The nanobody covered a largely helical surface of the bacterial Stage 0 sporulation protein A homolog, where exposed hydrophobic side chains lay among charged residues, with strands and loops completing the site. All structures were modeled, and the effects on binding inferred from them have not been tested by experiment.

Target sequence: MRILIAEDDFACRKFLYKFLSLYGDCDITIDGIEAIDAYMIALDEEKPYDLICLDIMMPKMDGKKVLKAIRDIERQREIEESRRVKIIMTTALNDTTNVFDSFESGCEAYAAKPIDTDKFIKVMERLGLINKEG

Starting nanobody: QVQLQESGGGLVQPGGSLRLSCAASGSISSFNAVGWYRQAPGKQRELVAAIALYDFTGYADSVKGRFTISRDNAKNTVYLQMNSLKPEDTAVYYCTAYSNRKKRRYWGQGTQVTVSS

Predicted structure:
Amino acid sequence: MRILIAEDDFACRKFLYKFLSLYGDCDITIDGIEAIDAYMIALDEEKPYDLICLDIMMPKMDGKKVLKAIRDIERQREIEESRRVKIIMTTALNDTTNVFDSFESGCEAYAAKPIDTDKFIKVMERLGLINKEG
Amino acid sequence: QVQLQESGGGLVQPGGSLRLSCAASGSISSFNAVGWYRQAPGKQRELVAAIALYDFTGYADSVKGRFTISRDNAKNTVYLQMNSLKPEDTAVYYCTAYSNRKKRRYWGQGTQVTVSS
């Protein structure tokens, strides 16, 4: 499984890297432009990411704009909905970002910081990224 | 078609409590997020509380610590427990839900909450 972590906060980025490296190969980006570039490079190499963990508050381009850009690229490249990258948005509670806005923009899940790893694992299982060990 | 129907609104004194219910005609476990917005007279509709899959919750700052959102999938119902009510909480409260599968946002008709000093 290939995972992209798009997170500018060092502590959260280090935590996510340690946690998610148990499940796949992780690449790190620290701003929204880097995240889009990494996504496009992976597509062009025919080794697309299976999961993007996308922080809403990032420099240069916020995560909601990144989410929209990635979904636009998928439509332009005619990627089947079943083969689209799974995007989990992460953010602090009670910022100005609405949970409904994230889902309406096309994310699969929303997670509040601090990340609850047990709940995050259940999300990945529901999205078909990992087996339920059964 | 999914329909959302709010209930439990009414008149309450400051410091009082109400529990709002939102009954869905379909399965609420199929929604990626469910929640509550409110609109006071002359004001824009604002988010009050939301709950996403696996009980990830969010609250407006103005209600944090006083309101609790929950859901009962077996009853297809979302609840908003409102404690320590203030006159500023007076508004029409709207239930809402979003489905990724349908790519659609659903709204209820609203229920009035009035906190009278």

Residues were numbered sequentially along each chain, not by an antibody scheme. In the starting model, the binder's CDR1, CDR3 and framework gathered around target Phe100 and Phe103, while CDR2 reached the helix bearing target Lys119, Val123 and Arg126. Each trial was compared with the parent sequence, meaning the best design up to that point.

## Trial 1: S29V

The mutation S29V replaced a CDR1 serine that had no consistent contact with the target. Predicted affinity was essentially unchanged, and serine was kept. Valine made no lasting contact either, which probably explained the indifference.

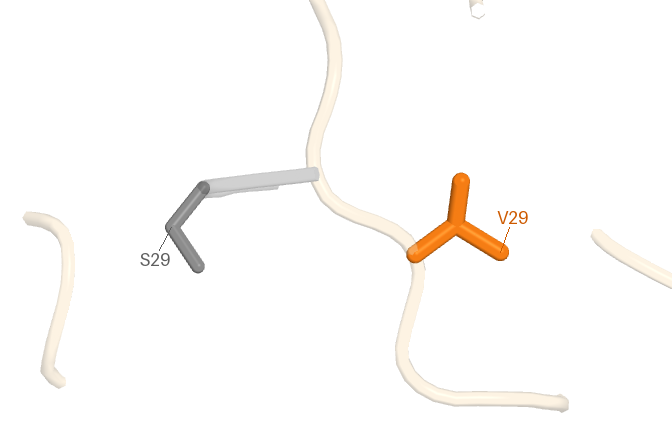
S29V, with the old binder laid onto the new pose, the old side chain gray and the new one orange; target residues, blue in other close-ups, are too distant to be drawn. Here and below, any dashes link polar atoms that lie close in one sampled model; the description keeps to bonds found in a majority of the models.

## Trial 2: F56W

Binder Phe56, which rested against target Ala111 and Lys119, was enlarged by F56W. The variant ranked level with the parent sequence and was not adopted. Tryptophan lay against target Val99, Tyr110, Ala111 and Ala112, but left Lys119, and binder Ala50 lost Val99. The larger ring apparently exchanged contacts without net benefit.

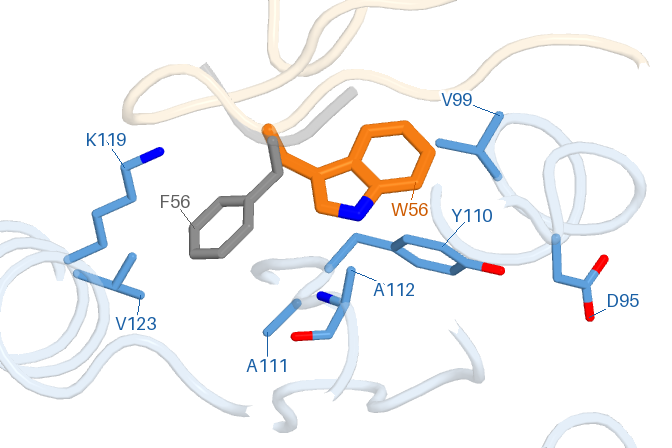
F56W among target Val99, Tyr110, Ala111, Ala112 and Lys119.

## Trial 3: Y54N

Y54N put a small amide in place of the CDR2 tyrosine that packed against target Lys122, Val123 and Arg126. It was predicted to weaken binding and was discarded. No reliable pose emerged, but asparagine was probably too short and polar to cover the valine and the aliphatic stems of the two basic residues.

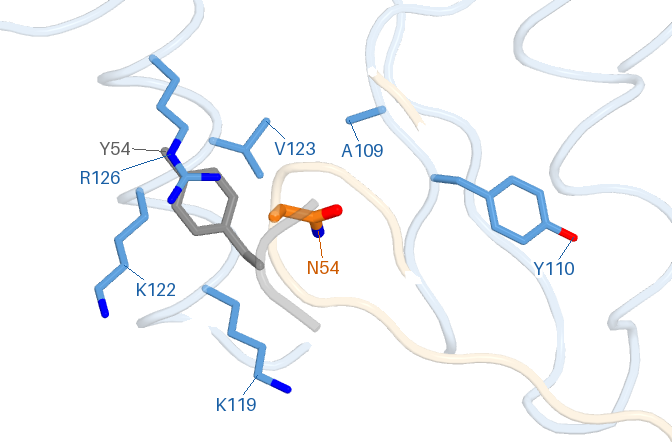
Y54N with target Lys122, Val123 and Arg126.

## Trial 4: L53H

The neighboring binder residue, Leu53, leaned on target Arg126 and was changed by L53H. This mutation was predicted to be harmless, though it was not carried forward. Histidine only grazed the arginine, suggesting that close packing here contributed little.

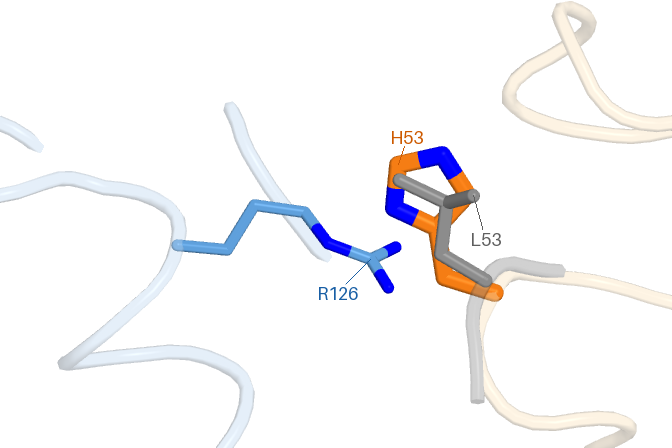
L53H beside target Arg126.

## Trial 5: N100Y

In CDR3, N100Y replaced an asparagine in slight contact with target Phe103, Cys107 and Glu108. The variant ranked lower, so asparagine stayed. Its contacts could not be assigned with confidence; a bulky ring may have fitted poorly so near the target loop.

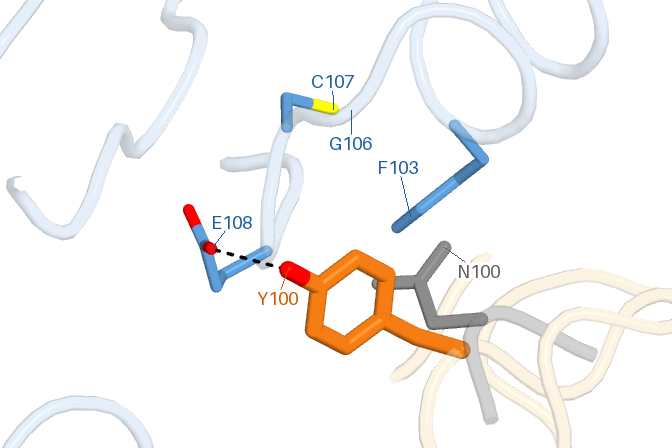
N100Y near target Phe103, Gly106, Cys107 and Glu108.

## Trial 6: R105I

Binder Arg105 packed against target Phe100 and formed a salt bridge with Glu104. With R105I, predicted affinity was far lower, and the mutation was dropped. The complex had no dependable pose. Isoleucine lacks both the charge and the reach of arginine, and either loss could have mattered.

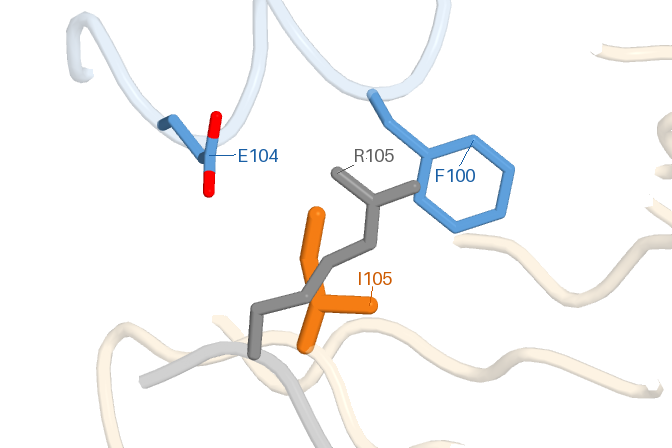
R105I with target Phe100 and Glu104.

## Trial 7: T57I and Y98I

T57I altered a CDR2 threonine that brushed target Leu93, while Y98I replaced a CDR3 tyrosine lying against target Phe100, Phe103 and Glu104. The pair left the ranking about the same and was not retained. Ile57 had no stable partner, and Ile98 kept both phenylalanines but lost Glu104. Binder Phe56 shifted from target Ala111 and Lys119 to Thr96, Val99 and Tyr110, and binder Ala50 lost Val99. Aliphatic packing at position 98 seemed sufficient in this combination.

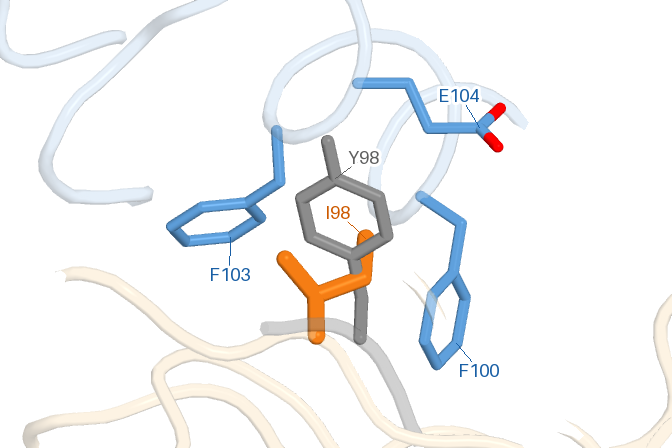
Y98I with target Phe100, Phe103 and Glu104.

## Trial 8: N32M and Y98D

N32M changed a CDR1 residue touching target Phe103, and Y98D changed the tyrosine spanning target Phe100, Phe103 and Glu104. Together they were predicted to be very harmful and were rejected. No trustworthy pose was obtained. A carboxylate beside two phenyl rings and a glutamate was a plausible cause, although methionine may have contributed.

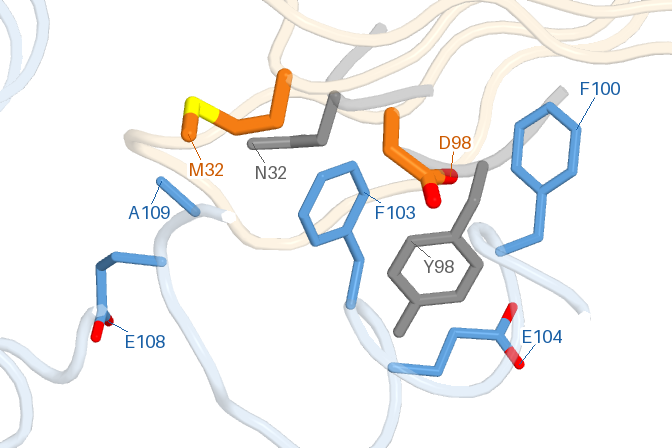
N32M and Y98D near target Phe100, Phe103 and Glu104.

## Trial 9: A33S and T96D

Binder Ala33 contacted target Phe100 and Phe103, and binder Thr96 also met Phe100. The variant carrying A33S and T96D ranked far lower and was set aside. Its binding geometry was uncertain. Both mutations added polarity against the aromatic patch, where shedding water would probably be costly, but their effects were not separated.

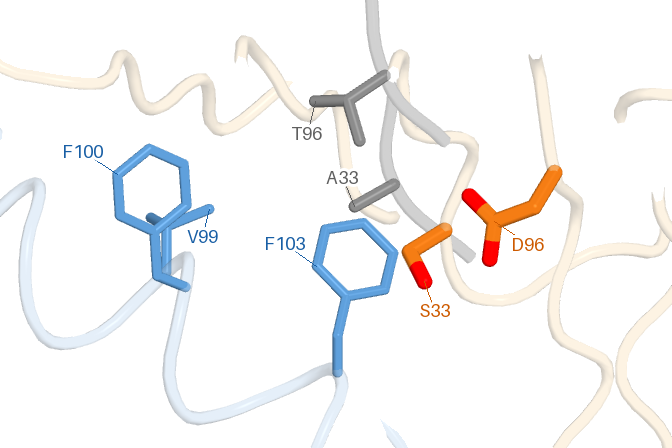
A33S and T96D with target Val99, Phe100 and Phe103.

## Trial 10: S29G and A50Y

S29G removed the unengaged CDR1 serine side chain, and A50Y enlarged a CDR2 alanine touching target Val99. Predicted affinity stayed about level, and the parent sequence was kept. Gly29 skimmed target Arg126, while Tyr50 met target Thr96, Val99 and Tyr110. New hydrogen bonds linked binder Leu47, Asp55 and Asp61 to target Thr96, Lys119 and Asn94, respectively. These added contacts did not explain the unchanged ranking.

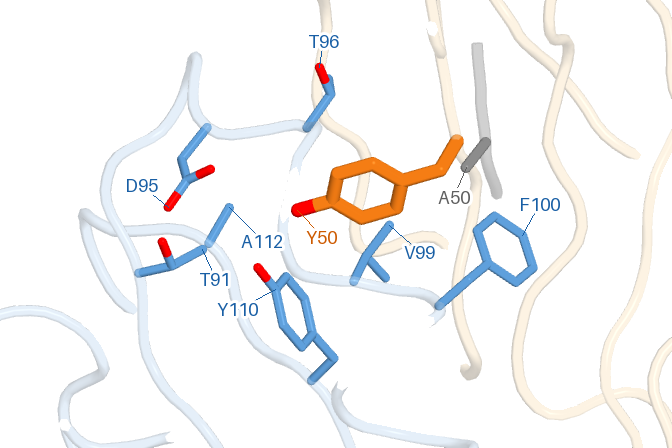
A50Y among target Thr96, Val99 and Tyr110.

## Trial 11: T96V and Y98L

T96V and Y98L placed aliphatic side chains at two binder positions contacting target Phe100, the second also touching Phe103 and Glu104. The combination was predicted to weaken binding and was not kept. The new contacts were unresolved. Because isoleucine had been tolerated at position 98, loss of the ring alone seemed an inadequate explanation; leucine's shape or the missing threonine hydroxyl may have mattered.

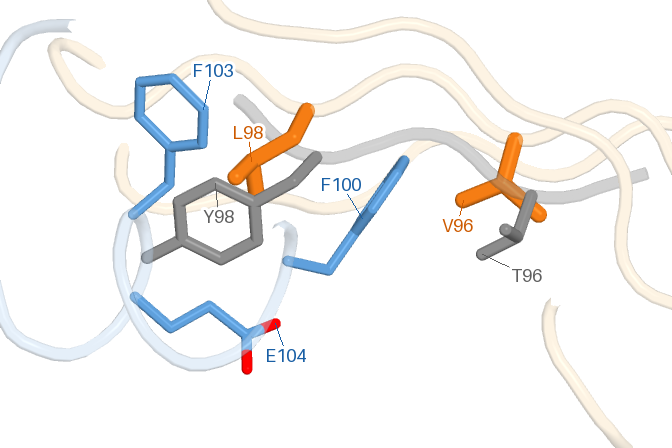
T96V and Y98L with target Phe100, Phe103 and Glu104.

## Trial 12: A33V and R101S

A33V enlarged the alanine facing target Phe100 and Phe103, and R101S replaced a CDR3 arginine with no persistent target contact. This variant ranked higher and became the parent sequence. Val33 contacted both phenylalanines, while Ser101 remained unengaged. Binder Phe56 gained target Tyr110, and binder Ala50 lost target Val99. Valine may have filled the space against the rings better, but neither mutation was tested alone.

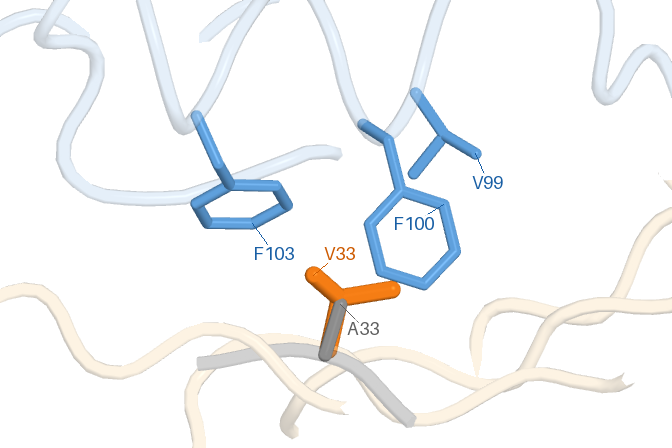
A33V with target Val99, Phe100 and Phe103.

## Trial 13: K103R and R105F

K103R changed the binder lysine paired with target Glu81, and R105F replaced the arginine contacting target Phe100 and Glu104. Binding was predicted to weaken greatly, and neither mutation was retained. The model gave no secure placement. As with R105I, a hydrophobic residue at position 105 could not form the salt bridge, a likely cause, although an effect of K103R could not be excluded.

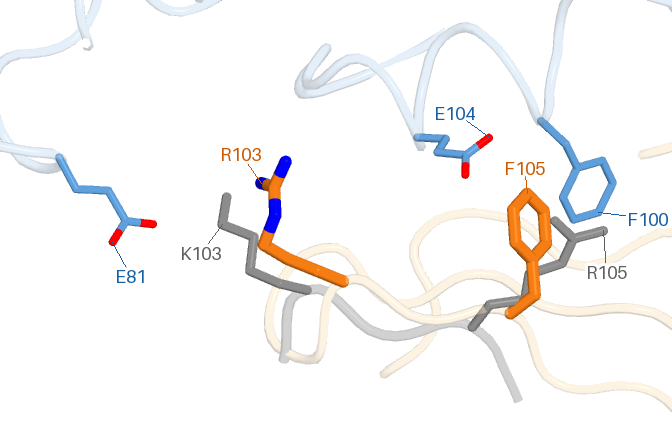
K103R and R105F with target Glu81, Phe100 and Glu104.

## Trial 14: Y98L and N100A

Y98L again replaced the tyrosine on target Phe100, Phe103 and Glu104, while N100A removed an amide that, in this parent sequence, hydrogen-bonded to the backbone of target Cys107. The pair ranked far lower and was discarded. Without a reliable pose, the cause remained open: the lost hydrogen bond, a poor leucine fit, or both.

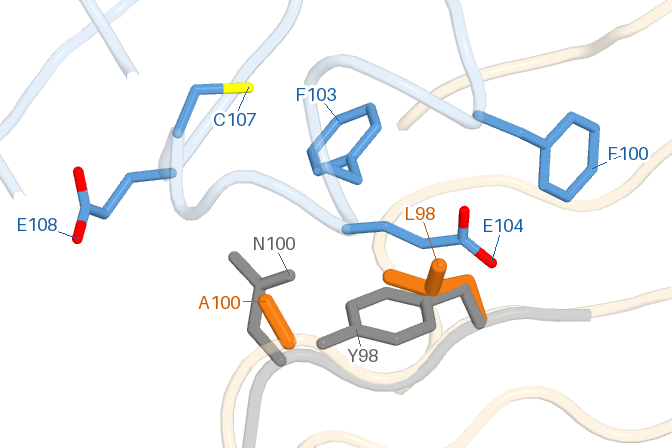
Y98L and N100A near target Phe100, Phe103, Glu104 and Cys107.

## Trial 15: D55G

In CDR2, D55G removed an aspartate that formed a salt bridge with target Lys119. Predicted affinity was much higher, and the mutation was carried forward. Gly55 made only glancing contact with the lysine, and binder Tyr37 lost its packing against target Phe100. The contacts therefore did not account for the gain; glycine may have allowed a more favorable turn between binder Tyr54 and Phe56.

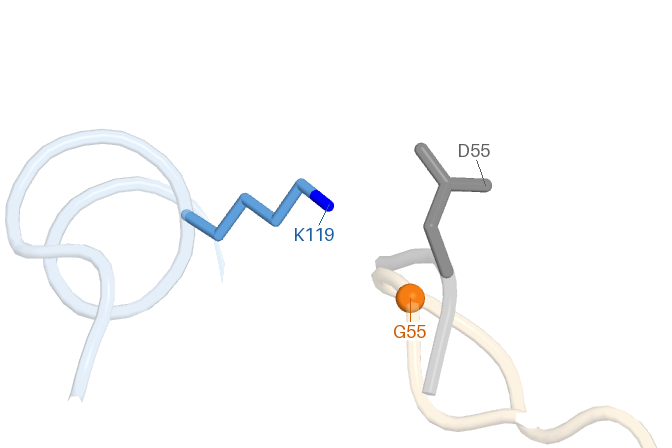
D55G beside target Lys119.

## The resulting design

The best design carried A33V, D55G and R101S. It ranked far higher than the starting nanobody, and its interface was predicted with moderate confidence.

Final sequence: QVQLQESGGGLVQPGGSLRLSCAASGSISSFNVVGWYRQAPGKQRELVAAIALYGFTGYADSVKGRFTISRDNAKNTVYLQMNSLKPEDTAVYYCTAYSNSKKRRYWGQGTQVTVSS

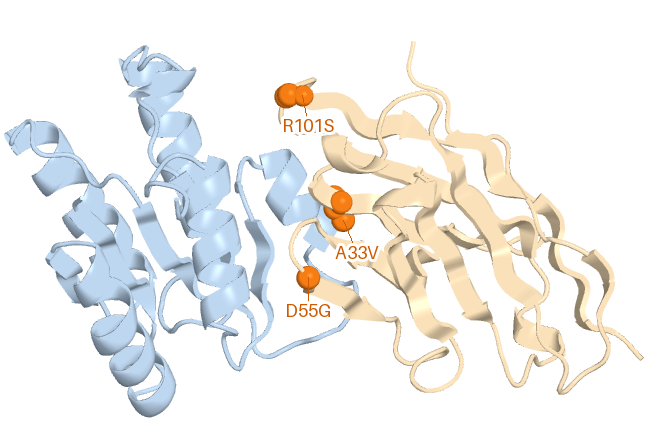
The final complex, with the target pale blue, the binder pale orange and side chains differing from the start as orange spheres.

The predictions favored close, largely nonpolar packing around target Phe100 and Phe103, supplied by binder Asn32, Val33, Leu47, Ala52, Thr96 and Tyr98. A small hydrophobic residue appeared to suit position 33, and tyrosine or possibly isoleucine position 98. At the edge of this patch, the models favored binder Arg105 opposite target Glu104 and a compact amide at binder position 100 beside the target Cys107 backbone, with binder Lys103 remaining paired with target Glu81. In CDR2, they favored Tyr54 against target Val123 and Arg126, glycine at position 55, and an aromatic ring at position 56 over target Val99, Tyr110 and Ala112.

The predictions argued against hydrophobic replacements for binder Arg105, a small polar residue at position 54 and a bulky ring at position 100. On the less direct evidence of paired mutations, they also disfavored aspartate facing the target's two phenylalanines and leucine at binder position 98.